# Point mutations in a 78-residue minibinder against a bacterial collagen-binding surface protein

Target, Collagen-binding surface protein (Bacteria): MLITERIIKIHTTATDKDGKKEIEAGKDVTIVDTVKLEGLEVGTKYQLVGWQMLKEENAELIINDKRVENDYIFTADSETMEVKIEFTFDASTLGGKQLVTFEELYDLSNPDKPIKVTEHKDIEDDGQTVIIKEVPETPTPEEPEKPVTPDTPTKTDSPKTGDNTNILAFAIMMFVSAGGLAGTYFFKRRKMKKS

Starting minibinder, the first reference: DASVARRYEFRPSVGFDEFRREFRRFMRRKRRLRRDERSRGYWLYERGGPLFFYVKDEFVREAFFEFLRLLERRELRQ

This is the structural model for those sequences.
């Protein structure tokens, strides 16, 4: 009897919308994860589920009491596909943090029982890491003292120790496109409490 | 967190309903011998002719291949 194993491979690269690894802190930051999938079964329905991790804390990024996450449901039209999944959130308080994107792929052949068939969850993966840059503190509005100093576009400066405490966090609602039970199933199986 | 499933495609000489029924019976006996591990650890699915077997548990995976060998021996005796 002939029997074959299907192996699905996942390779991912996280950047901003312009392909950069460093993103200024701000109210409306977007991370784009470019996900290459190999070994897909043509005609099978899948769900890609991604979320953001705080690298140093090794913890899920929570904004406004919700994990920063997104998903994408698709029917494979090729054995190899490239999918972009976006994460938009308030990063005003995240200056100096490193964010790592985690991904899981679910086979939805049975919509009542999603089955995880591959994942990329490596907190040490530089390809999945984006750095949130601190925004310089707004000067106290006492007086403008100097003409505009032209800053060089790149600062290769010393270790950052500052915190942009003058930047207020804004609530950002994540929009999760749930195409079935995969996201619900996953949340029900996991304890949401992390230290 | 080893929750990633392994996926196999195969074509038995028996239909899906018979295969599922016989494999469930086989697994029930195997689990009793291993003191009642109640995790199913697998999912069996038919699409367009072939069967698909998804499995997370190595014990269940080994039992699946054992069952396939027994099924082949039964067919050779016919």
């Amino acid at each position: 009897m002939l029997i074959t194993e299907r192996i699905i491979k996942i390779h991912t690269t996280a950047t901003d919308k312009d392909g950069k690894k460093e993103i200024e802190a701000g109210k409306d930051v977007t991370i784009v994860d470019t996900v290459k999938l190999e070994g897909l079964e043509v005609g099978t329905k899948y769900q890609l589920v991604g979320w953001q991790m705080l690298k140093e804390e090794n913890a899920e990024l929570i904004i406004n009491d919700k994990r920063v996450e997104n998903d994408y449901i698709f029917t494979a039209d090729s054995e190899t596909m490239e999918v972009k999944i976006e994460f938009t959130f308030d990063a005003s308080t995240l200056g100096g943090k490193q964010l790592v994107t985690f991904e899981e792929l679910y086979d939805l052949s049975n919509p009542d029982k999603p089955i995880k068939v591959t994942e990329h969850k490596d907190i040490e993966d530089d390809g999945q890491t984006v750095i949130i840059k601190e925004v310089p503190e707004t000067p106290t509005p006492e007086e403008p003292e100097k003409p505009v100093t032209p800053d060089t576009p790149t600062k290769t400066d010393s270790p950052k120790t500052g915190d942009n405490t003058n930047i207020l966090a804004f609530a950002i609602m994540m929009f999760v496109s749930a195409g079935g039970l995969a996201g619900t199933y996953f949340f029900k199986r996991r304890k949401m409490k992390k230290s | 967190d080893a929750s990633v499933a392994r996926r196999y495609e195969f074509r038995p000489s028996v239909g899906f309903d018979e295969f599922r029924r016989e494999f469930r019976r086989f697994m029930r006996r195997k689990r009793r011998l291993r003191r009642d591990e109640r995790s199913r650890g697998y999912w069996l699915y038919e699409r367009g002719g072939p069967l698909f077997f998804y499995v997370k548990d190595e014990f269940v995976r080994e039992a699946f291949f054992e069952f396939l060998r027994l099924l082949e021996r039964r067919e050779l005796r016919q």

Everything here is computed, not measured: a model predicted the structures, and each effect comes from comparing its interface scores between designs.

## Trp43 to Glu

The Trp43 to Glu variant was predicted to bind about as tightly as the reference, so the reference stayed as it was. Trp43, on the binder's second strand, had packed against the target's Ile115. Glu43 kept some of that contact and added a salt bridge with the target's Lys113. Elsewhere, the binder's Glu72 lost its packing on the target's Met1. A likely reading is that the new charge pairing made up for the lost aromatic surface.

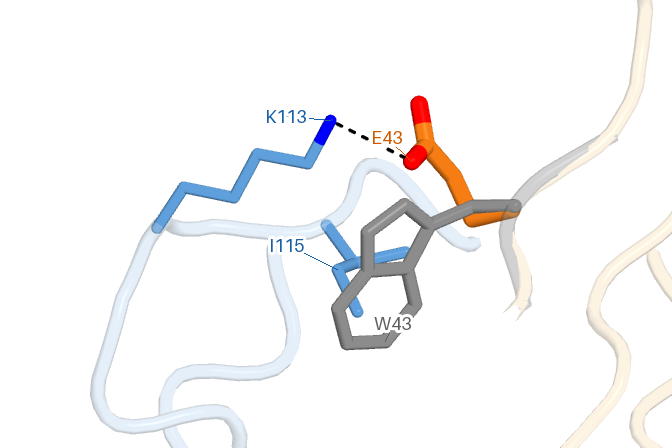
Close-up of Trp43 to Glu, with the old side chain in gray, the new one in orange and target residues Lys113 and Ile115 in blue. Each close-up shows one of several predicted models, with close polar atoms joined by dashes; a bond that most other predictions lack is treated as absent in the text.

## Arg6 to Gly

The predicted effect of Arg6 to Gly on binding was strongly negative, and the mutation was dropped. Arg6 sits on the binder's first strand, where it formed a salt bridge with the target's Glu5. Glycine has no side chain, so it could not replace that charge pairing, and the model no longer found a placement it trusted. Losing the positive charge opposite Glu5 probably contributed, though one missing salt bridge may not account for so large a drop.

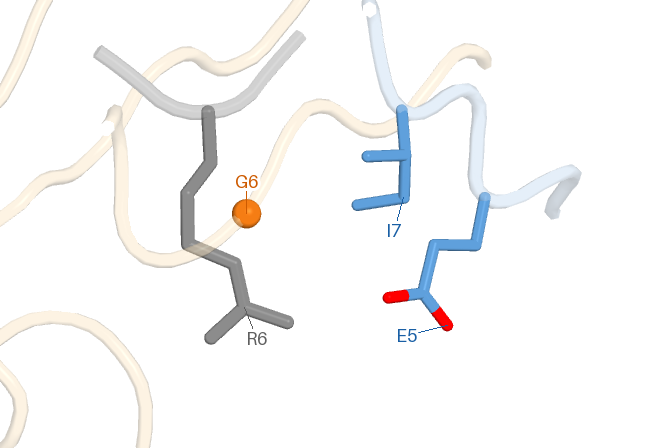
Close-up of Arg6 to Gly, with target residues Glu5 and Ile7.

## Glu72 to Ser

The binder with Glu72 to Ser was modelled as a far weaker hit than the reference, which was kept. Glu72 is on the third helix. Its side chain hydrogen-bonded to the backbone of the target's Met1 and also packed against that residue. Serine is still polar but much shorter, so it probably could not reach the same spot. The model gave no dependable pose for this variant, so there are no new contacts to compare.

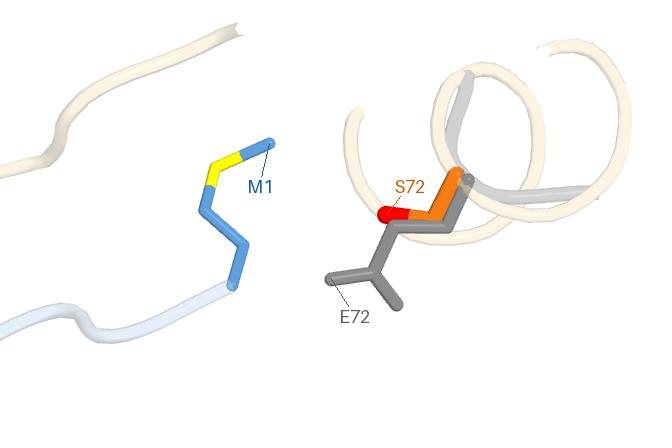
Close-up of Glu72 to Ser, laid onto the earlier design's pose, with target residue Met1.

## Ala2 to Val

Against this target, the Ala2 to Val variant was predicted to be a better binder than the reference, and it became the new reference. Ala2, near the start of the first strand, had made no steady contact with the target. Val2 packed against the target's His11. Nearby, the binder's Asp1 gained a backbone-to-backbone hydrogen bond with the target's Thr12, and Trp43 now also touched the target's Lys116. Phe10 lost its packing on the target's Ile3. The larger nonpolar side chain probably helped by covering surface that alanine left open.

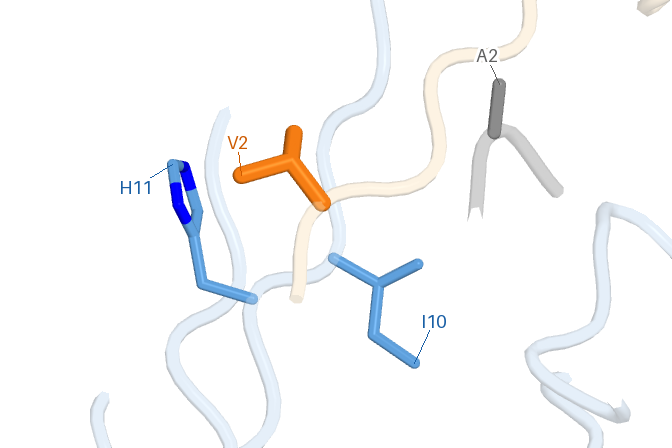
Close-up of Ala2 to Val, with target residues Ile10 and His11.

## Trp43 to Val

The predicted binding call for Trp43 to Val was a heavy loss, so Trp43 stayed in the reference. In that reference, Trp43 packed on the target's Ile115 and Lys116. Valine is nonpolar too, but it offers neither tryptophan's broad aromatic surface nor the negative charge that glutamate had brought near Lys113. That may be why it did worse than either. Even so, the contacts do not fully explain why the model lost its grip on the whole pose.

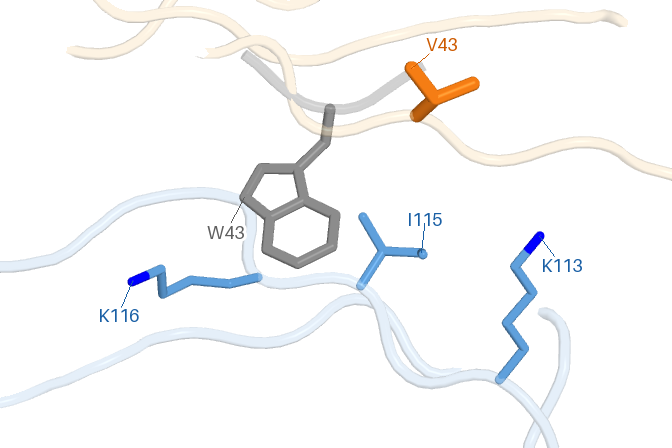
Close-up of Trp43 to Val, with target residues Lys113, Ile115 and Lys116.

## Asp1 to Gly

What Asp1 to Gly did, basically, was boost predicted binding, and the variant became the reference, now carrying Gly1 and Val2. Asp1 had paired with the target's Thr12 through a backbone-to-backbone hydrogen bond, but its negative charge lay close to the target's Asp125. Gly1 kept the Thr12 bond, and its backbone also hydrogen-bonded to Asp125. The gain probably came from removing the repulsion between two acidic side chains.

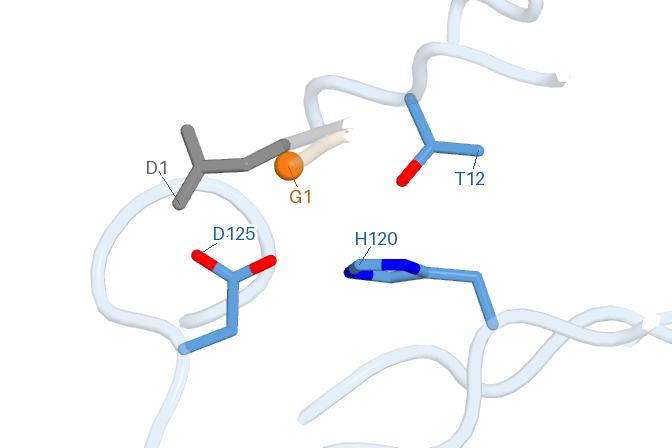
Close-up of Asp1 to Gly, with target residues Thr12, His120 and Asp125.

## Lys56 to Phe

The Lys56 to Phe variant was expected to bind on par with the reference, which did not change. Lys56 lies in a loop, and its side chain hydrogen-bonded to the backbone of the target's Glu119. Phe56 gave up that bond and packed against the target's Lys116, Thr118 and Glu119 instead, while the binder's Ala5 picked up contact with Val117. Broader aromatic packing seems to have roughly offset the lost polar contact.

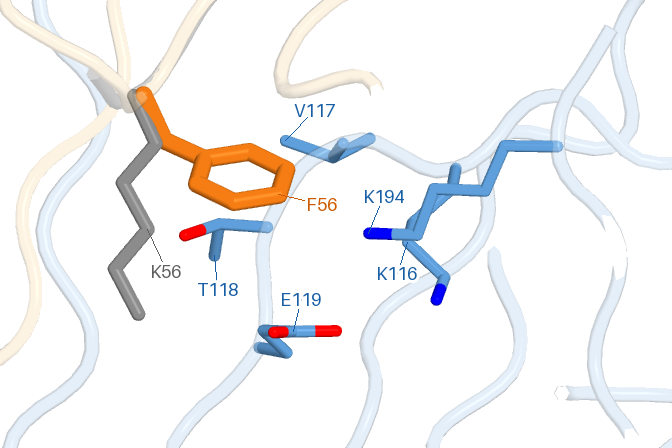
Close-up of Lys56 to Phe, with target residues Lys116, Val117, Thr118, Glu119 and Lys194.

## Arg7 to Tyr

The predicted effect of Arg7 to Tyr on binding was negative, and Arg7 was retained. This first-strand residue had a salt bridge with the target's Glu41, although it also sat close to the like-charged Arg6 of the target. Tyr7 kept the backbone-to-backbone hydrogen bond with the target's Arg6 and packed on Arg6 and Ile8, but it could not pair with Glu41. Contacts gained elsewhere, including a salt bridge between the binder's Glu9 and the target's Arg6, did not make up the difference. The lost charge pairing with Glu41 is the likeliest reason.

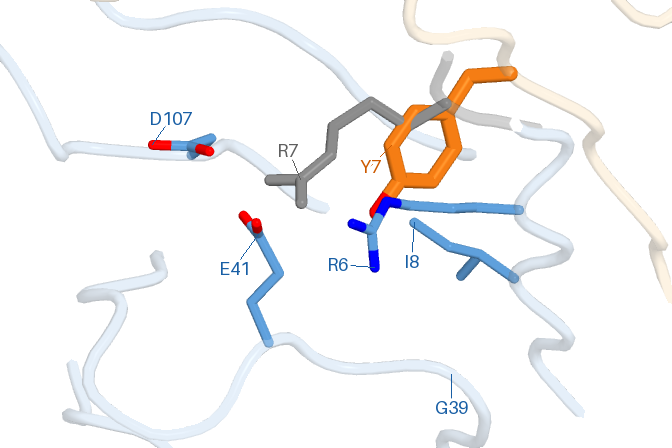
Close-up of Arg7 to Tyr, with target residues Arg6, Ile8, Gly39, Glu41 and Asp107.

## Ala5 to Ser

The binder with Ala5 to Ser was predicted to be a comparable hit to the reference, and the mutation was not carried forward. Ala5 paired with the target's Ile8 through the backbone, and Ser5 kept that pairing. The serine side chain also hydrogen-bonded to the backbone of the target's Val117 and to Thr118, and packed on Thr118. Those extra contacts brought no predicted gain, perhaps because a small polar group gives up about as much contact with water as it wins from the target.

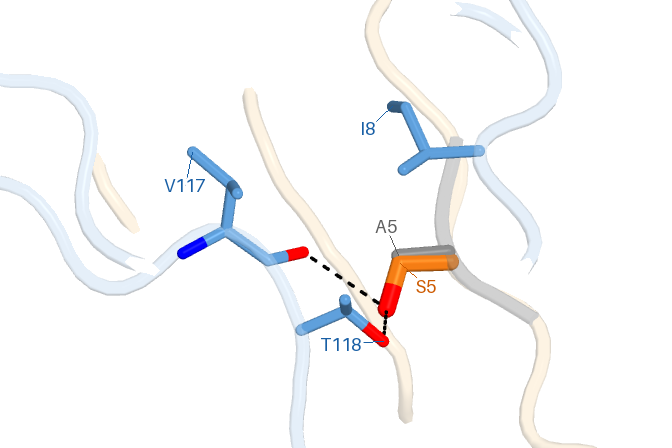
Close-up of Ala5 to Ser, with target residues Ile8, Val117 and Thr118.

## Trp43 to Glu, on the Gly1/Val2 reference

Regarding this target, the Trp43 to Glu variant was predicted to be a better binder than the reference and replaced it. The same mutation had been neutral in the starting design. This time Glu43 still packed on the target's Ile115 but lost Trp43's contact with Lys116, and the model showed no salt bridge with Lys113. The binder's Ser3 gained packing on the target's Ile10. A negative charge in a lysine-bearing stretch of the target is a plausible benefit, but the listed contacts explain the improvement only in part.

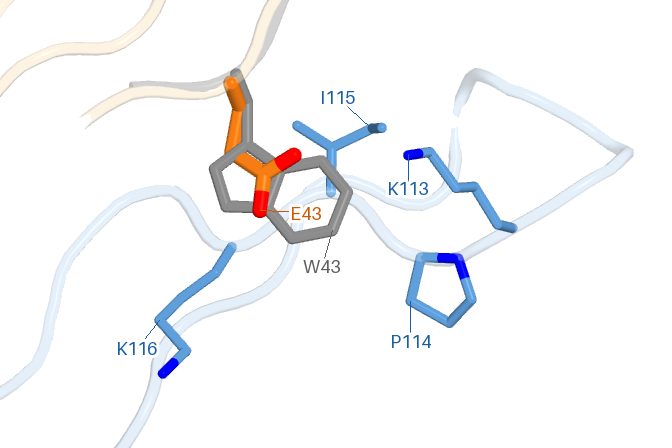
Close-up of Trp43 to Glu on the Gly1/Val2 reference, with target residues Lys113, Pro114, Ile115 and Lys116.

## Glu9 to Thr

The predicted binding call for Glu9 to Thr was no change, so Glu9 stayed. This first-strand residue met the target through a backbone-to-backbone hydrogen bond with Thr4, and Thr9 made the same bond. Since the backbone provided the contact, the side chain swap probably mattered little.

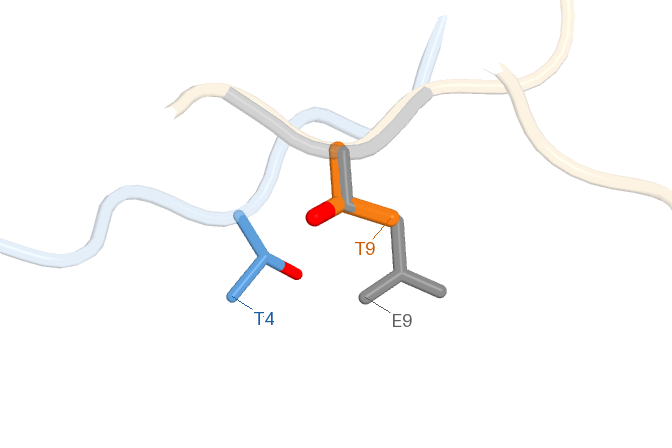
Close-up of Glu9 to Thr, with target residue Thr4.

## Glu46 to Phe

What Glu46 to Phe did was sharply reduce predicted binding, and it was rejected. Neither side chain made steady contact with the target. The changes appeared elsewhere: Ser3 lost its packing on the target's Ile10, Tyr45 its hydrogen bond to Asp107, and Tyr54 its packing on Ile8, while Phe10 gained contact with Ile3. Replacing a charged residue with a large nonpolar one may have disturbed the binder itself, but the contacts do not settle the cause.

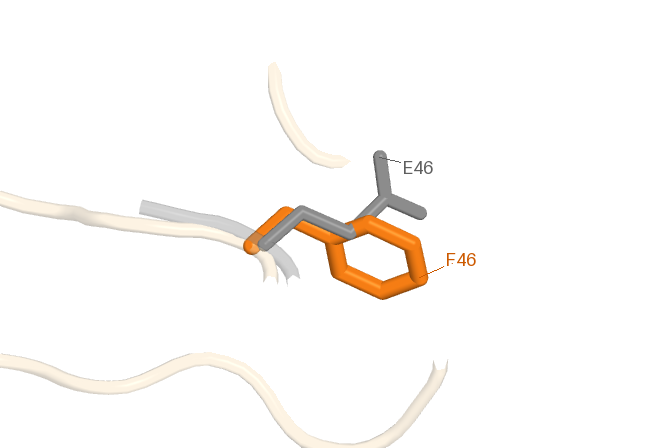
Close-up of Glu46 to Phe, where no target residue is close enough to be drawn.

## Tyr45 to Phe

The Tyr45 to Phe variant was predicted to bind about as well as the reference, which stayed in place. Tyr45, on the second strand, hydrogen-bonded to the target's Asp107 and packed on Ile115. Phe45 lost the hydrogen bond but kept the packing. The aromatic ring therefore probably matters more here than the hydroxyl group.

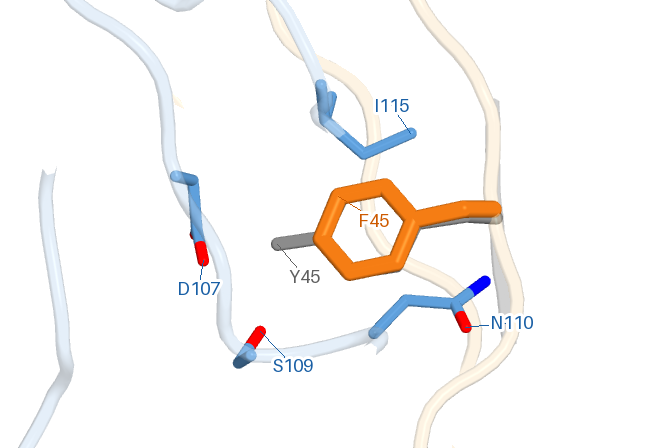
Close-up of Tyr45 to Phe, with target residues Asp107, Ser109, Asn110 and Ile115.

## Leu33 to Arg

The predicted effect of Leu33 to Arg on binding was neutral, and Leu33 was kept. Residue 33 is in a loop away from the target, and neither leucine nor arginine made steady contact with it. That distance is the simplest explanation for the flat result.

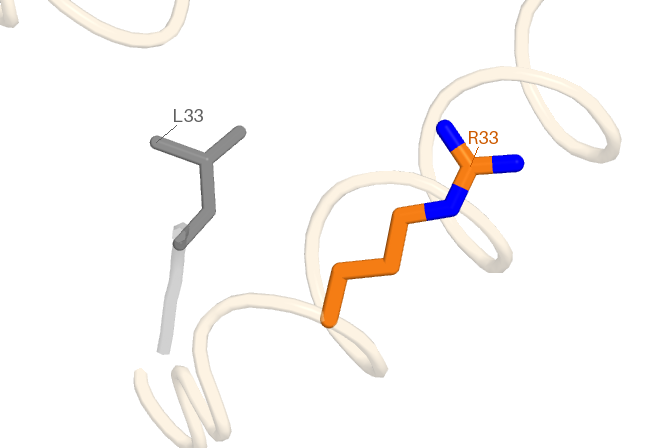
Close-up of Leu33 to Arg, where no target residue is close enough to be drawn.

## Lys56 to Phe, on the Glu43 reference

The binder with Lys56 to Phe was modelled as a weaker hit than the reference, so Lys56 remained. The same change had been neutral before Glu43 came in. Phe56 again packed widely, on the target's Lys116, Val117, Thr118 and Glu119, and again gave up the side chain's hydrogen bond to the backbone of Glu119. This time Tyr45 and Tyr54 both lost hydrogen bonds to the target's Asp107, and Ser3 lost its packing on Ile10. Those combined polar losses may have outweighed the added aromatic contact.

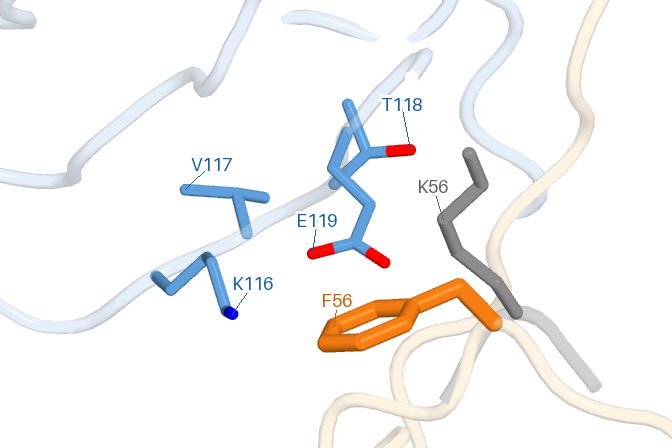
Close-up of Lys56 to Phe on the Glu43 reference, with target residues Lys116, Val117, Thr118 and Glu119.

## Tyr8 to His

Against this target, the Tyr8 to His variant was predicted to be a much worse binder than the reference, and Tyr8 stayed. On the first strand, Tyr8 packed on the target's Ile3 and Glu5 and hydrogen-bonded to Glu5. Histidine is smaller and more polar, so it probably covered Ile3 less well. The model could not place this variant reliably, which leaves the details open.

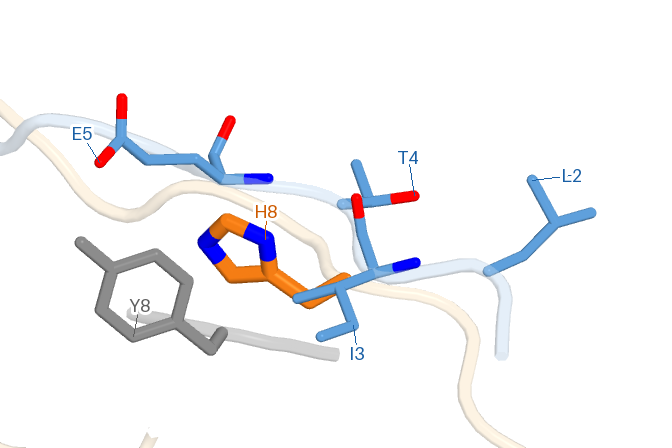
Close-up of Tyr8 to His, laid onto the earlier design's pose, with target residues Leu2, Ile3, Thr4 and Glu5.

## Arg40 to Gly

The predicted binding call for Arg40 to Gly was no change, and the reference was kept. Arg40, on the second helix, made no steady contact with the target, and neither did Gly40. The binder's Glu43 did regain a salt bridge with the target's Lys113, yet predicted binding did not shift, so that bridge seems to add little by itself.

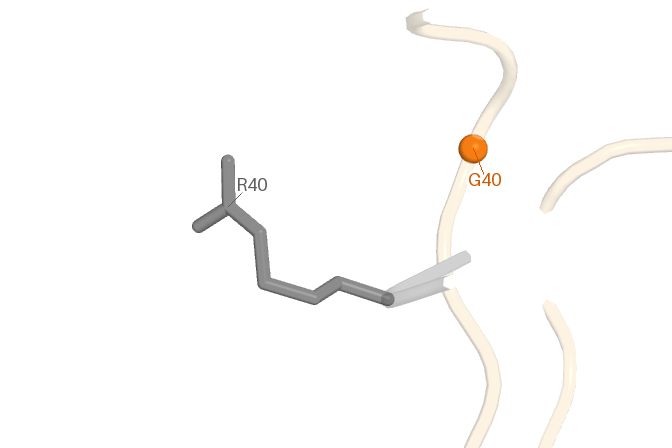
Close-up of Arg40 to Gly, where no target residue is close enough to be drawn.

## The overall best design

The best design carried Asp1 to Gly, Ala2 to Val and Trp43 to Glu, and was predicted to bind far better than the starting one.

Final minibinder: GVSVARRYEFRPSVGFDEFRREFRRFMRRKRRLRRDERSRGYELYERGGPLFFYVKDEFVREAFFEFLRLLERRELRQ

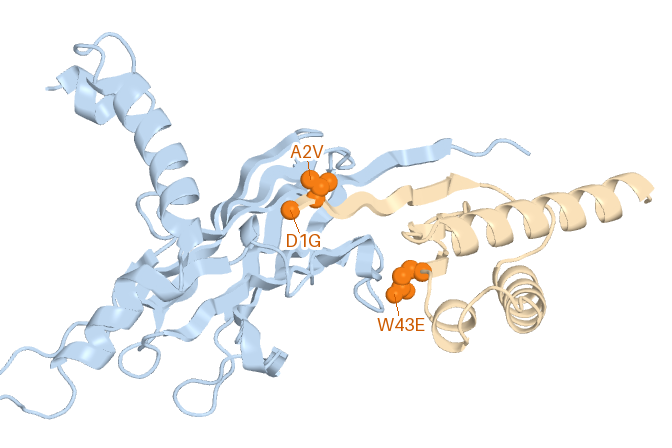
The whole final complex, with the target in pale blue, the binder in pale orange and the side chains that differ from the start as orange spheres.

## What this target wants from a binder

The predictions favor a first strand that pairs with the target's Thr4 to Thr12 stretch, backbone to backbone. Along it, position 6 wants a positive charge facing the target's Glu5, position 7 does better with arginine near Glu41 than with tyrosine, and position 8 wants tyrosine over Ile3 and Glu5. Positions 5 and 9 are more forgiving, since their backbone bonds survived the swaps tried. At the strand's start, a nonpolar valine at position 2 suits His11, and position 1 is better without a negative charge near Asp125.

Around the target's Lys113 to Glu119, position 43 favors glutamate, although its advantage appeared only once Gly1 and Val2 were present. Valine there is one to avoid. Position 45 needs an aromatic ring, with or without the hydroxyl. Lysine is the safer choice at position 56, because phenylalanine was neutral in one reference and harmful in a later one.

On the third helix, position 72 wants a side chain long enough to reach Met1 and able to hydrogen-bond with its backbone, as glutamate does and serine apparently does not. Away from the interface, positions 33 and 40 tolerated change, but position 46 did not accept phenylalanine, so a lack of target contact does not make a position free to mutate.